# Side-chain swaps in a nanobody designed against a colicin-like immunity protein

The target was the self-protective colicin-like immunity protein from Burkholderiaceae, or possibly one domain of it.

Target sequence: MKDSEIDYVLVKEKLLSVLDRYKDVLDGETLDSVEHFIAHDEYEMAYEGLFIELMKIHFNPSDIDMNVYLKIGEILNLDKESIFDSEFWVHLTEYVKGVYNV

Starting nanobody, numbered sequentially along the chain: QVQLVESGGGLVQAGGSLRLSCAASGFTSSILAMHWYRQAPGKEREWVAAIASTAVFTHYADSVKGRFTISRDNAKNTVYLQMNSLKPEDTAVYYCNVATKVGRGRKQHYWGQGTQVTVSA

Computed backbone of the complex, before any changes:
């Protein structure tokens, strides 16, 4: 996929949707950090940080369309190279399958 | 010239504490995140902890969670690793790593020379 063809408006919209859905259960520091990343167009850090924290609070991946969010993570190249957790993509995909617990 | 200078390693008894520092200088690209990695003799290098450069976000490997704390001082461009309740299995060379943004979805990693941590029984 060419970088010029990535729809960052759609990526931003989908990240904000998940953030809003879990705003009452994520702590304020997490909300502030993810919002900061989004506001500065750091969508890779926003995505990874958000899903790391969602896994920590044991979110139910069936509550959102994870097929869409996994595709977004691949568009952001997080399946190849993460920013924070060197095992991020393995953790996320195993979590969605029900074999990884935080 | 990009430089990462680790310090604070040493010999400590099990149950003890050490604080590692990594001073970063010479970066011209935006820093995304700073990391600590470690490598024990005969083992692969493993990730230990990460901290975002511009927001309050930290994350830890399961093996150190609750015992180690990563922090930063942006004025000094320095990242720290506070290591408490040390165990012999924490014995390793600890490396500082800085990730910078090169392009969309692309990152470049810079590594320090490492600092030895030895935890005796």
């Amino acid at each position: 996929m060419k970088d010029s063809e990535i729809d960052y408006v759609l990526v931003k919209e989908k990240l904000l949707s998940v953030l809003d859905r879990y705003k009452d259960v994520l702590d304020g520091e997490t909300l502030d950090s993810v919002e900061h990343f989004i506001a500065h167009d750091e969508y890779e850090m926003a995505y990874e940080g958000l899903f790391i924290e969602l896994m920590k609070i044991h979110f139910n991946p069936s509550d959102i369309d994870m097929n869409v969010y996994l595709k977004i993570g691949e568009i952001l190249n997080l399946d190849k190279e993460s920013i924070f957790d060197s095992e991020f993509w393995v953790h996320l995909t195993e979590y969605v399958k029900g074999v990884y617990n935080v | 010239q990009v430089q990462l200078v680790e310090s604070g390693g040493g010999l400590v008894q099990a149950g003890g504490s050490l604080r590692l520092s990594c001073a970063a200088s010479g970066f011209t690209s935006s820093i995304l995140a700073m990391h600590w990695y470690r490598q024990a003799p005969g083992k692969e290098r493993e990730w230990v902890a990460a901290i975002a450069s511009t927001a309050v976000f930290t994350h830890y490997a399961d093996s150190v969670k609750g015992r180690f704390t990563i922090s930063r001082d942006n004025a000094k461009n320095t990242v720290y690793l506070q290591m408490n309740s040390l165990k012999p299995e924490d014995t390793a060379v600890y490396y500082c790593n800085v990730a910078t943004k090169v392009g969309r979805g692309r990152k470049q990693h810079y590594w320090g020379q490492g600092t030895q941590v030895t935890v005796s029984a």

All structures and outcomes here were computed, and none was measured in the laboratory.

Trial 1. T54E+V56N changed two CDR2 residues. T54 had packed and hydrogen-bonded against target H36, while V56 had touched target E29 and made a backbone hydrogen bond to target S33. The variant ranked higher and became the running best. N56 preserved the valine's contacts, and E54 kept only the backbone bond to H36. With no new contact formed, the interface offered no clear explanation.

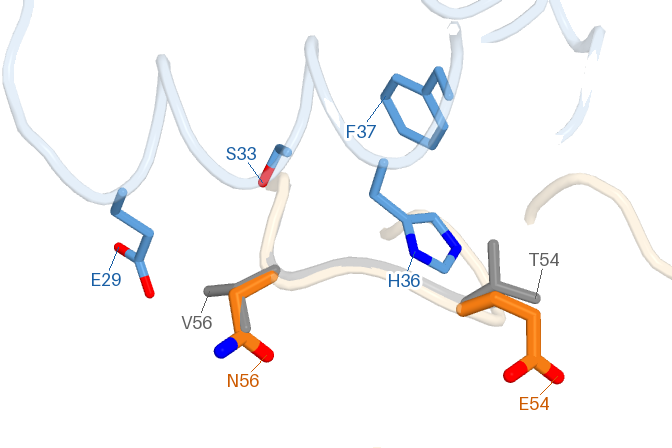
T54E+V56N beside target E29, S33, H36 and F37, with old side chains gray, new ones orange and target residues blue. Throughout, dashed lines are the polar contacts of just the one model drawn; the description keeps to bonds found in a majority of the models.

Trial 2. S30R replaced a CDR1 serine that had no consistent contact with the target. The ranking was essentially unchanged, and S30 stayed. R30 packed against target E42 and formed a salt bridge with it. Since binder K101 already paired with that glutamate, a second positive charge may have added little.

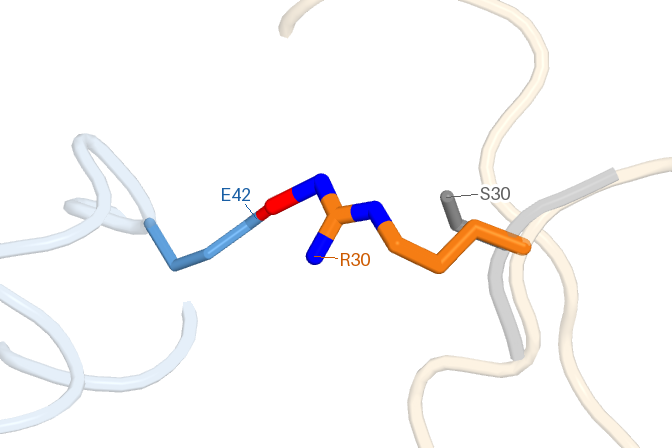
S30R and target E42.

Trial 3. R104I exchanged a CDR3 arginine that rested against target Y8. This design ranked level with the running best and was not kept. I104 touched target D3 as well as Y8, suggesting that hydrocarbon packing served here about as well as a charged side chain.

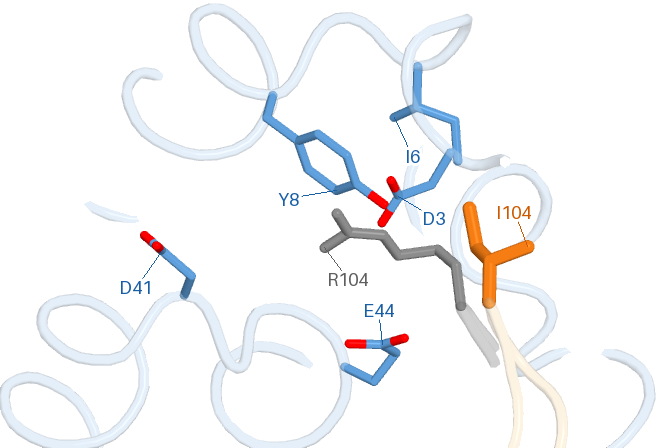
R104I near target D3, Y8 and E44.

Trial 4. F57L+K107Y altered both CDR2 and CDR3. F57 had lain against target F37, G49, I52, E53 and F84, and K107 against target E81 and I83, with a backbone hydrogen bond to E81. The pair ranked far lower and was dropped. L57 reached only target S33 and F84, and Y107 kept the packing without the bond. Binder A33 and W47 also lost their hold on target F84. Leucine may have been a poor substitute for the broad ring, although the two swaps were not separated.

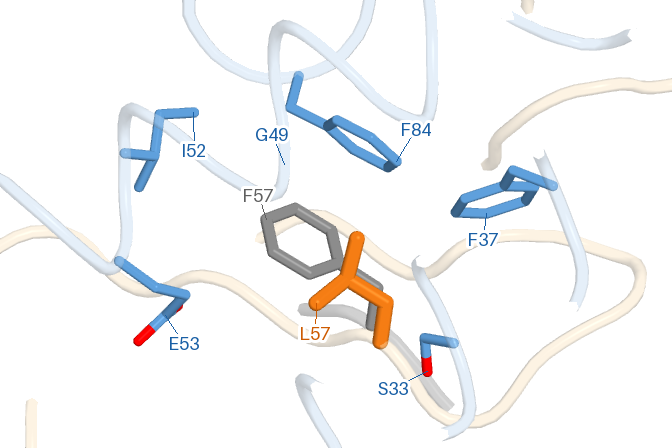
F57L among target S33, F37, G49, I52, E53 and F84.

Trial 5. A55T enlarged a CDR2 alanine that sat against target S33, H36 and F37. It ranked higher, and T55 was carried forward. Threonine retained that packing and added a hydrogen bond to S33, while binder E54 and N56 lost their backbone bonds to target H36 and S33, and binder F57 left target F37. A compact side chain with both a methyl and a hydroxyl probably suited this partly polar helix face.

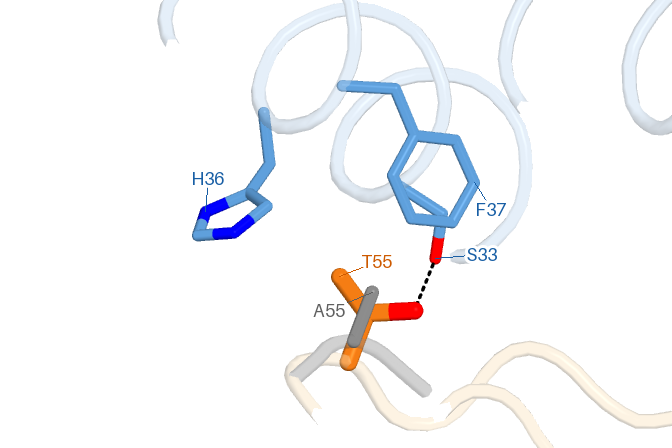
A55T against target S33, H36 and F37.

Trial 6. A52M lengthened a CDR2 side chain that packed against target F37 and F84. The design ranked far lower and was discarded. No reliable binding arrangement was predicted, so the methionine's contacts could not be assessed. The space beside the two aromatic rings probably had room for little more than a methyl group.

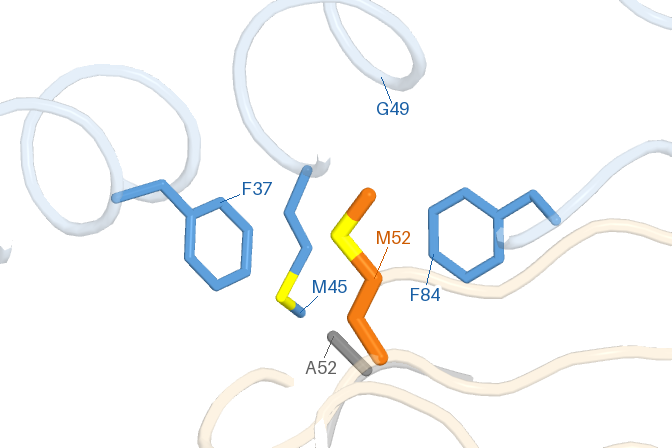
A52M with target F37, M45, G49 and F84.

Trial 7. A52L+T55K replaced the same alanine, next to target F37 and F84, along with the threonine that bonded to target S33 and touched H36 and F37. Ranking far below the running best, the variant was set aside. Its placement on the target was again uncertain. Crowding at position 52 would agree with trial 6, but the long lysine could also have contributed.

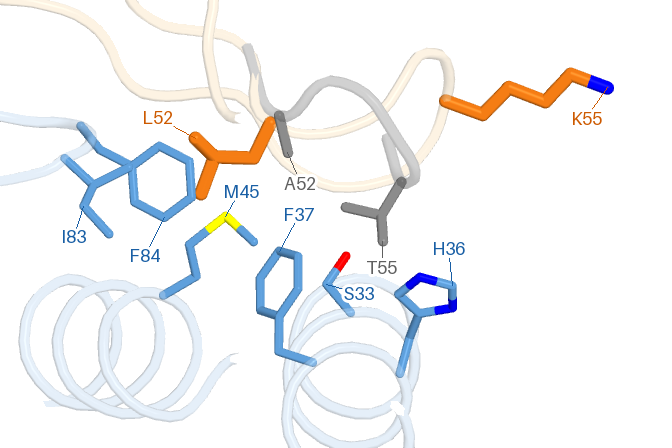
A52L+T55K laid onto the earlier design's pose, with target S33, H36, F37 and F84.

Trial 8. E54S+N56H revisited two CDR2 positions. E54 now only grazed target H36, and N56 touched target E29 and bonded to it through the backbone. The ranking held about steady, so E54 and N56 remained. S54 packed and hydrogen-bonded against H36, whereas H56 still touched E29 but lost the bond. Binder K107 gained a bond to the backbone of target E81. These gains and losses may have balanced.

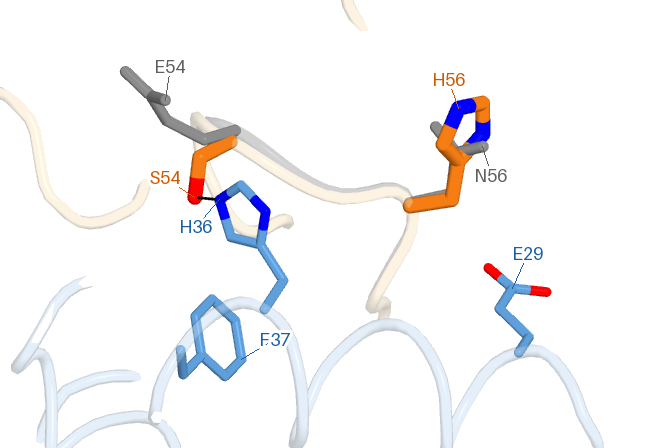
E54S+N56H near target E29, H36 and F37.

Trial 9. F57M+G105N+K107M combined one CDR2 swap with two in CDR3. F57 had covered target G49, I52, E53 and F84, G105 had made a backbone hydrogen bond to target N77, and K107 had touched target E81 and I83. The combination ranked far lower and was not retained. M57 kept G49 and F84 but turned toward target E29, T30 and S33. N105 traded N77 for target I75 and L76, while M107 kept its packing and added a backbone bond to E81. Binder H59 shifted from target K56 and D85 to E53 and F84. Losing either the ring or the flexible glycine could have caused the drop.

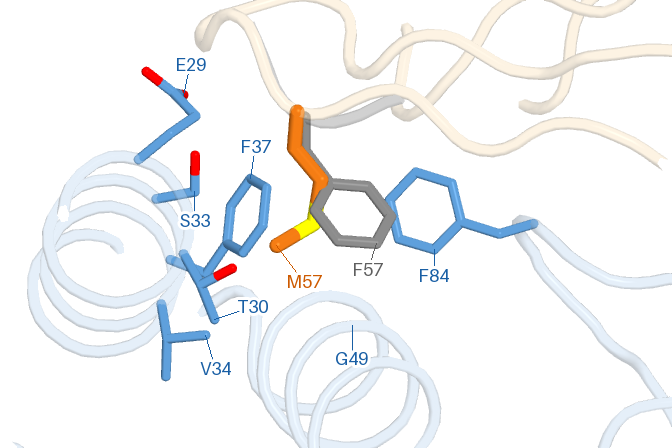
F57M among target E29, T30, S33, G49 and F84.

Trial 10. F57Y+K101R+H109N changed the ring lying on target G49, I52, E53 and F84, the CDR3 lysine paired with target E42, and the CDR3 histidine bonded to target E81. This variant ranked higher, and all three swaps entered the running best. Y57 kept most of the packing, hydrogen-bonded to E53 and made a backbone bond to target E29. R101 formed salt bridges with both target E42 and E44, while N109 had no lasting contact. Binder H59 and K107 gained bonds to target D85 and the S82 backbone, respectively. The added hydroxyl and arginine's broad charged group plausibly suited the acidic surface, but neither was tested alone.

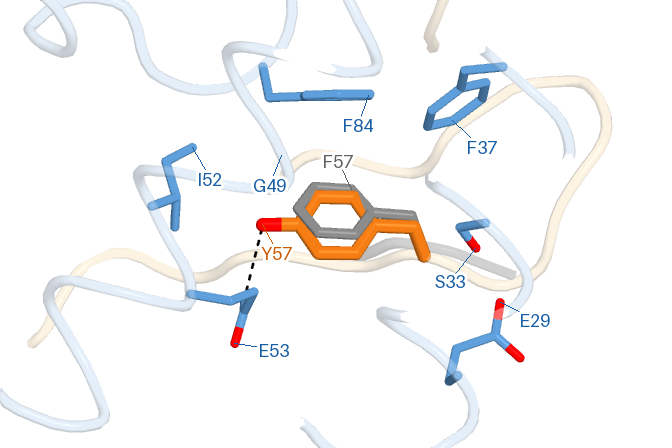
F57Y with target E29, G49, I52, E53 and F84.

Trial 11. E54L+N56Y+R106G replaced E54, which lay on target H36, N56, which touched and bonded to target E29, and R106, a CDR3 residue that brushed target E81. The result ranked lower, leaving the running best unchanged. L54 moved onto target F37, H40 and E42, Y56 made no stable contact, and G106 remained marginal. Binder Y57 and G105 lost their backbone bonds to target E29 and E44, respectively. The new leucine packing apparently did not make up for these losses.

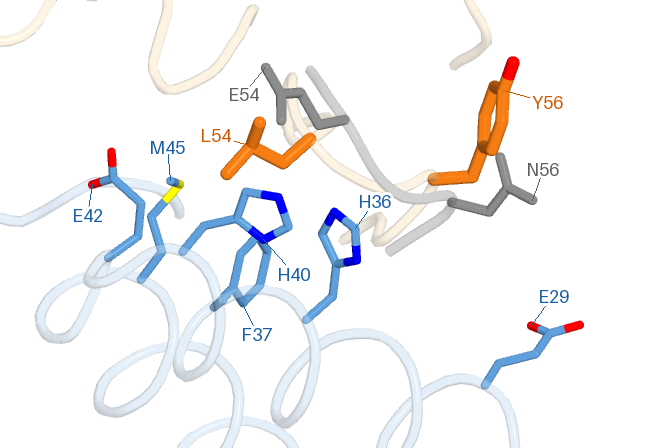
E54L+N56Y near target E29, H36, F37, H40 and E42.

Trial 12. Y57D+R101S+R104Y removed the tyrosine contacting target E29, G49, E53 and F84, the arginine bridging target E42 and E44, and the arginine packed and bonded against target Y8. The design ranked far lower and went no further. The prediction gave no dependable complex. Losing a ring and two positive charges while adding a carboxylate probably made a poor match for this acidic face.

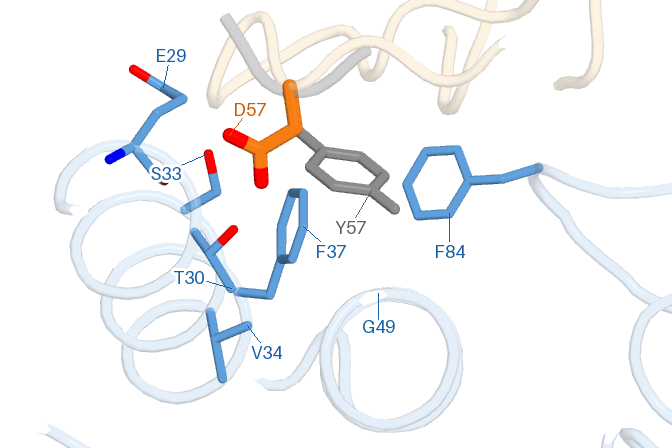
Y57D laid onto the earlier design's pose, with target E29, S33, F37, G49 and F84.

Trial 13. T55N+R101L+G105P affected T55 on target S33, H36 and F37, R101 on target E42 and E44, and G105, whose backbone bonded to target E44 and N77. Together they ranked far lower and were dropped. N55 still packed but lost the bond to S33, and L101 merely grazed E44. P105, which has no backbone NH, touched target I6, L76 and N77 without either of glycine's bonds. Binder N56 and Y57 also lost their bonds to target E29. Polar contacts thus disappeared at all three swapped sites, and any could have mattered.

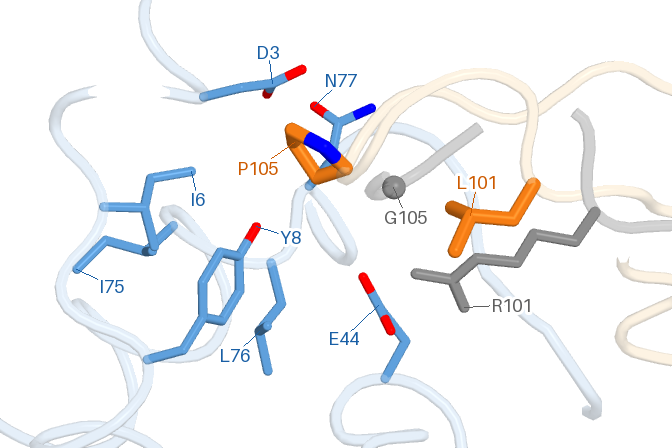
R101L+G105P near target I6, E44, L76 and N77.

Trial 14. Y57Q+R101K+R104N replaced the ring on target G49, E53 and F84, the arginine paired with target E42 and E44, and the arginine on target Y8. The running best stood, as the variant ranked far lower. The nanobody shifted on the target, with Q57 touching target E29 and bonding to S33 and the G49 backbone. K101 bridged only E42, and N104 made no regular contact. Lysine at 101 and the loss of arginine at 104 had each been tolerated earlier, so the missing ring was the likeliest cause.

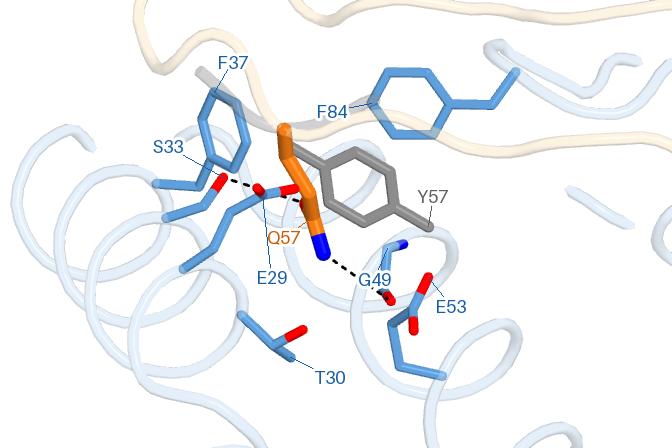
Y57Q among target E29, S33, G49, E53 and F84.

Trial 15. T55I+Y57L made two CDR2 positions purely aliphatic. T55 had hydrogen-bonded to target S33, and Y57 had bonded to target E53 while covering G49 and F84. This pair ranked far lower and was not adopted. No trustworthy docking emerged. The result echoed trial 4, which also put leucine at 57, though the bulk of I55 and its lack of a hydroxyl may have added to the effect.

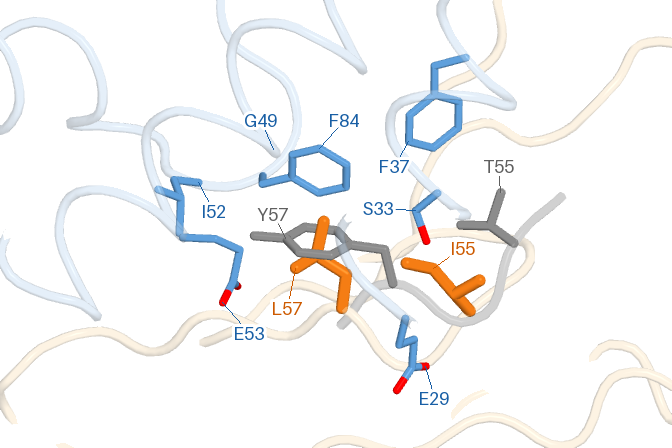
T55I+Y57L with target S33, F37, G49, E53 and F84.

Trial 16. G103A added a methyl group to a CDR3 glycine that had no persistent target contact. The design ranked neither appreciably higher nor lower, and G103 stayed. A103 likewise made no consistent contact, suggesting that this position lay outside the interface.

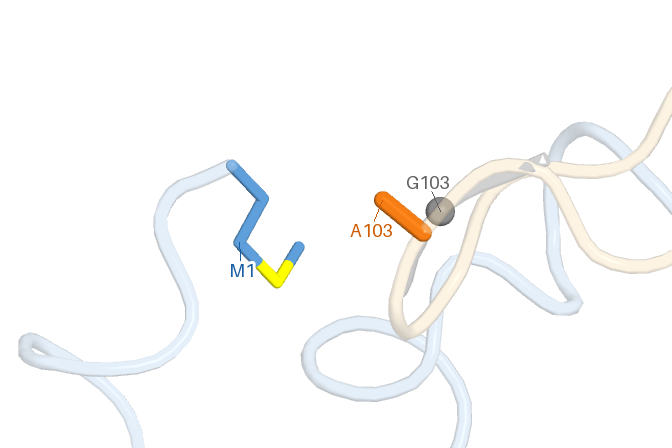
G103A and target M1.

Trial 17. T58S+R101I changed a CDR2 threonine that skimmed target E53 and the arginine that bridged target E42 and E44. It ranked lower and was not carried forward. S58 stayed peripheral, and I101 had no steady partner. Binder L32 lost its contact with target I83, and binder H59 its bond to target D85. Because position 58 contributed so little contact, the lost salt bridges were the more likely reason.

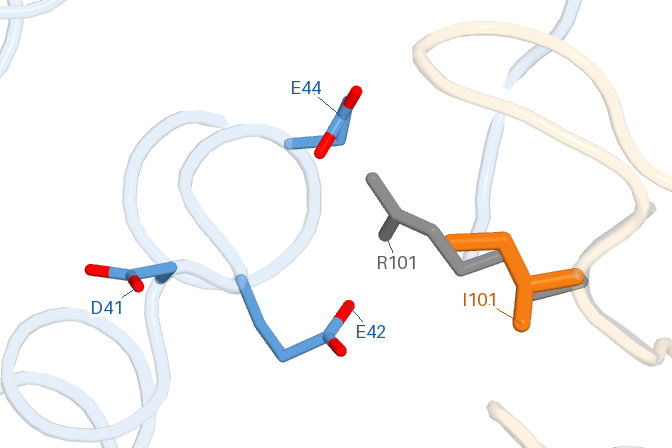
R101I beside target D41, E42 and E44.

Trial 18. T55G+R101K removed the side chain lying on target S33, H36 and F37 and shortened the one paired with target E42 and E44. The variant ranked far lower and was discarded. G55 only brushed H36, and K101 only brushed E42. Binder L32 lost target M45 and I83, and binder W47 lost its packing on target D85. Since lysine had served in earlier designs, the vacated space and greater flexibility at 55 probably mattered more.

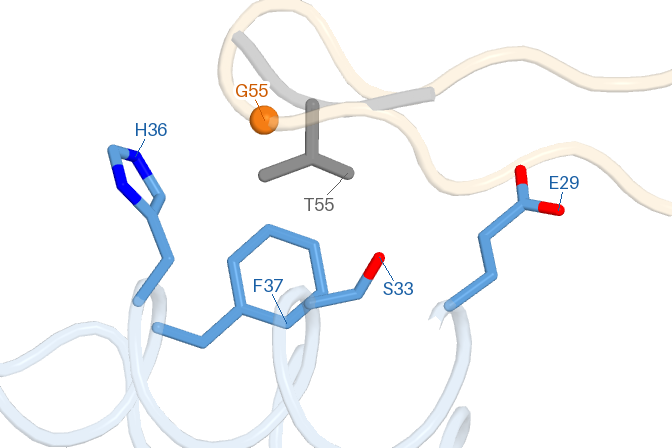
T55G near target E29, S33, H36 and F37.

The best design overall came from trial 10 and carried T54E+A55T+V56N+F57Y+K101R+H109N. It ranked far higher than the starting nanobody, and its interface was predicted with confidence.

Final sequence: QVQLVESGGGLVQAGGSLRLSCAASGFTSSILAMHWYRQAPGKEREWVAAIASETNYTHYADSVKGRFTISRDNAKNTVYLQMNSLKPEDTAVYYCNVATRVGRGRKQNYWGQGTQVTVSA

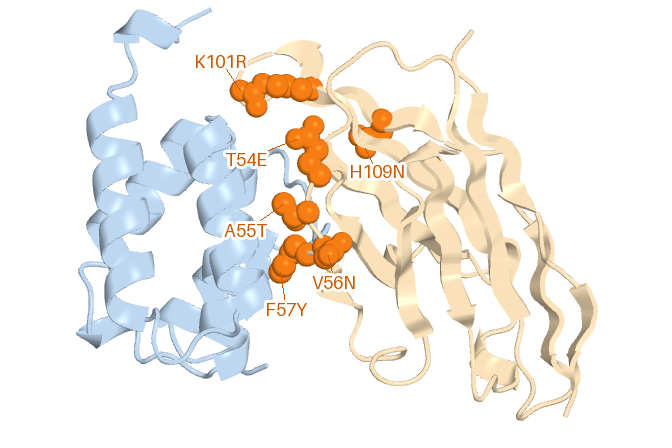
The whole final complex, with the target pale blue, the binder pale orange and side chains that differ from the start as orange spheres.

The predictions favored a close fit around target F84, which was contacted by binder A33, H35, W47, A50, A52 and Y57. They favored alanine at binder position 52, where both larger residues tried left no reliable complex. At 57 they favored an aromatic ring, with tyrosine also able to bond to target E53. Every design without that ring ranked far lower, although each carried other swaps too. At 55, threonine matched target S33, H36 and F37, and A55T was the only swap that ranked higher on its own.

In CDR3, the predictions favored a positive charge at 101, with arginine reaching both target E42 and E44, and glycine at 105 for backbone bonds to target E44 and N77. Both preferences rested on combined swaps. Binder positions 30, 103 and 104 tolerated the single swaps tried, and 54 and 56 accepted several polar residues. The changes predicted to be least favorable were bulk at 52, loss of the ring at 57 and, less certainly, departures from a small side chain at 55, the charge at 101 or the glycine at 105.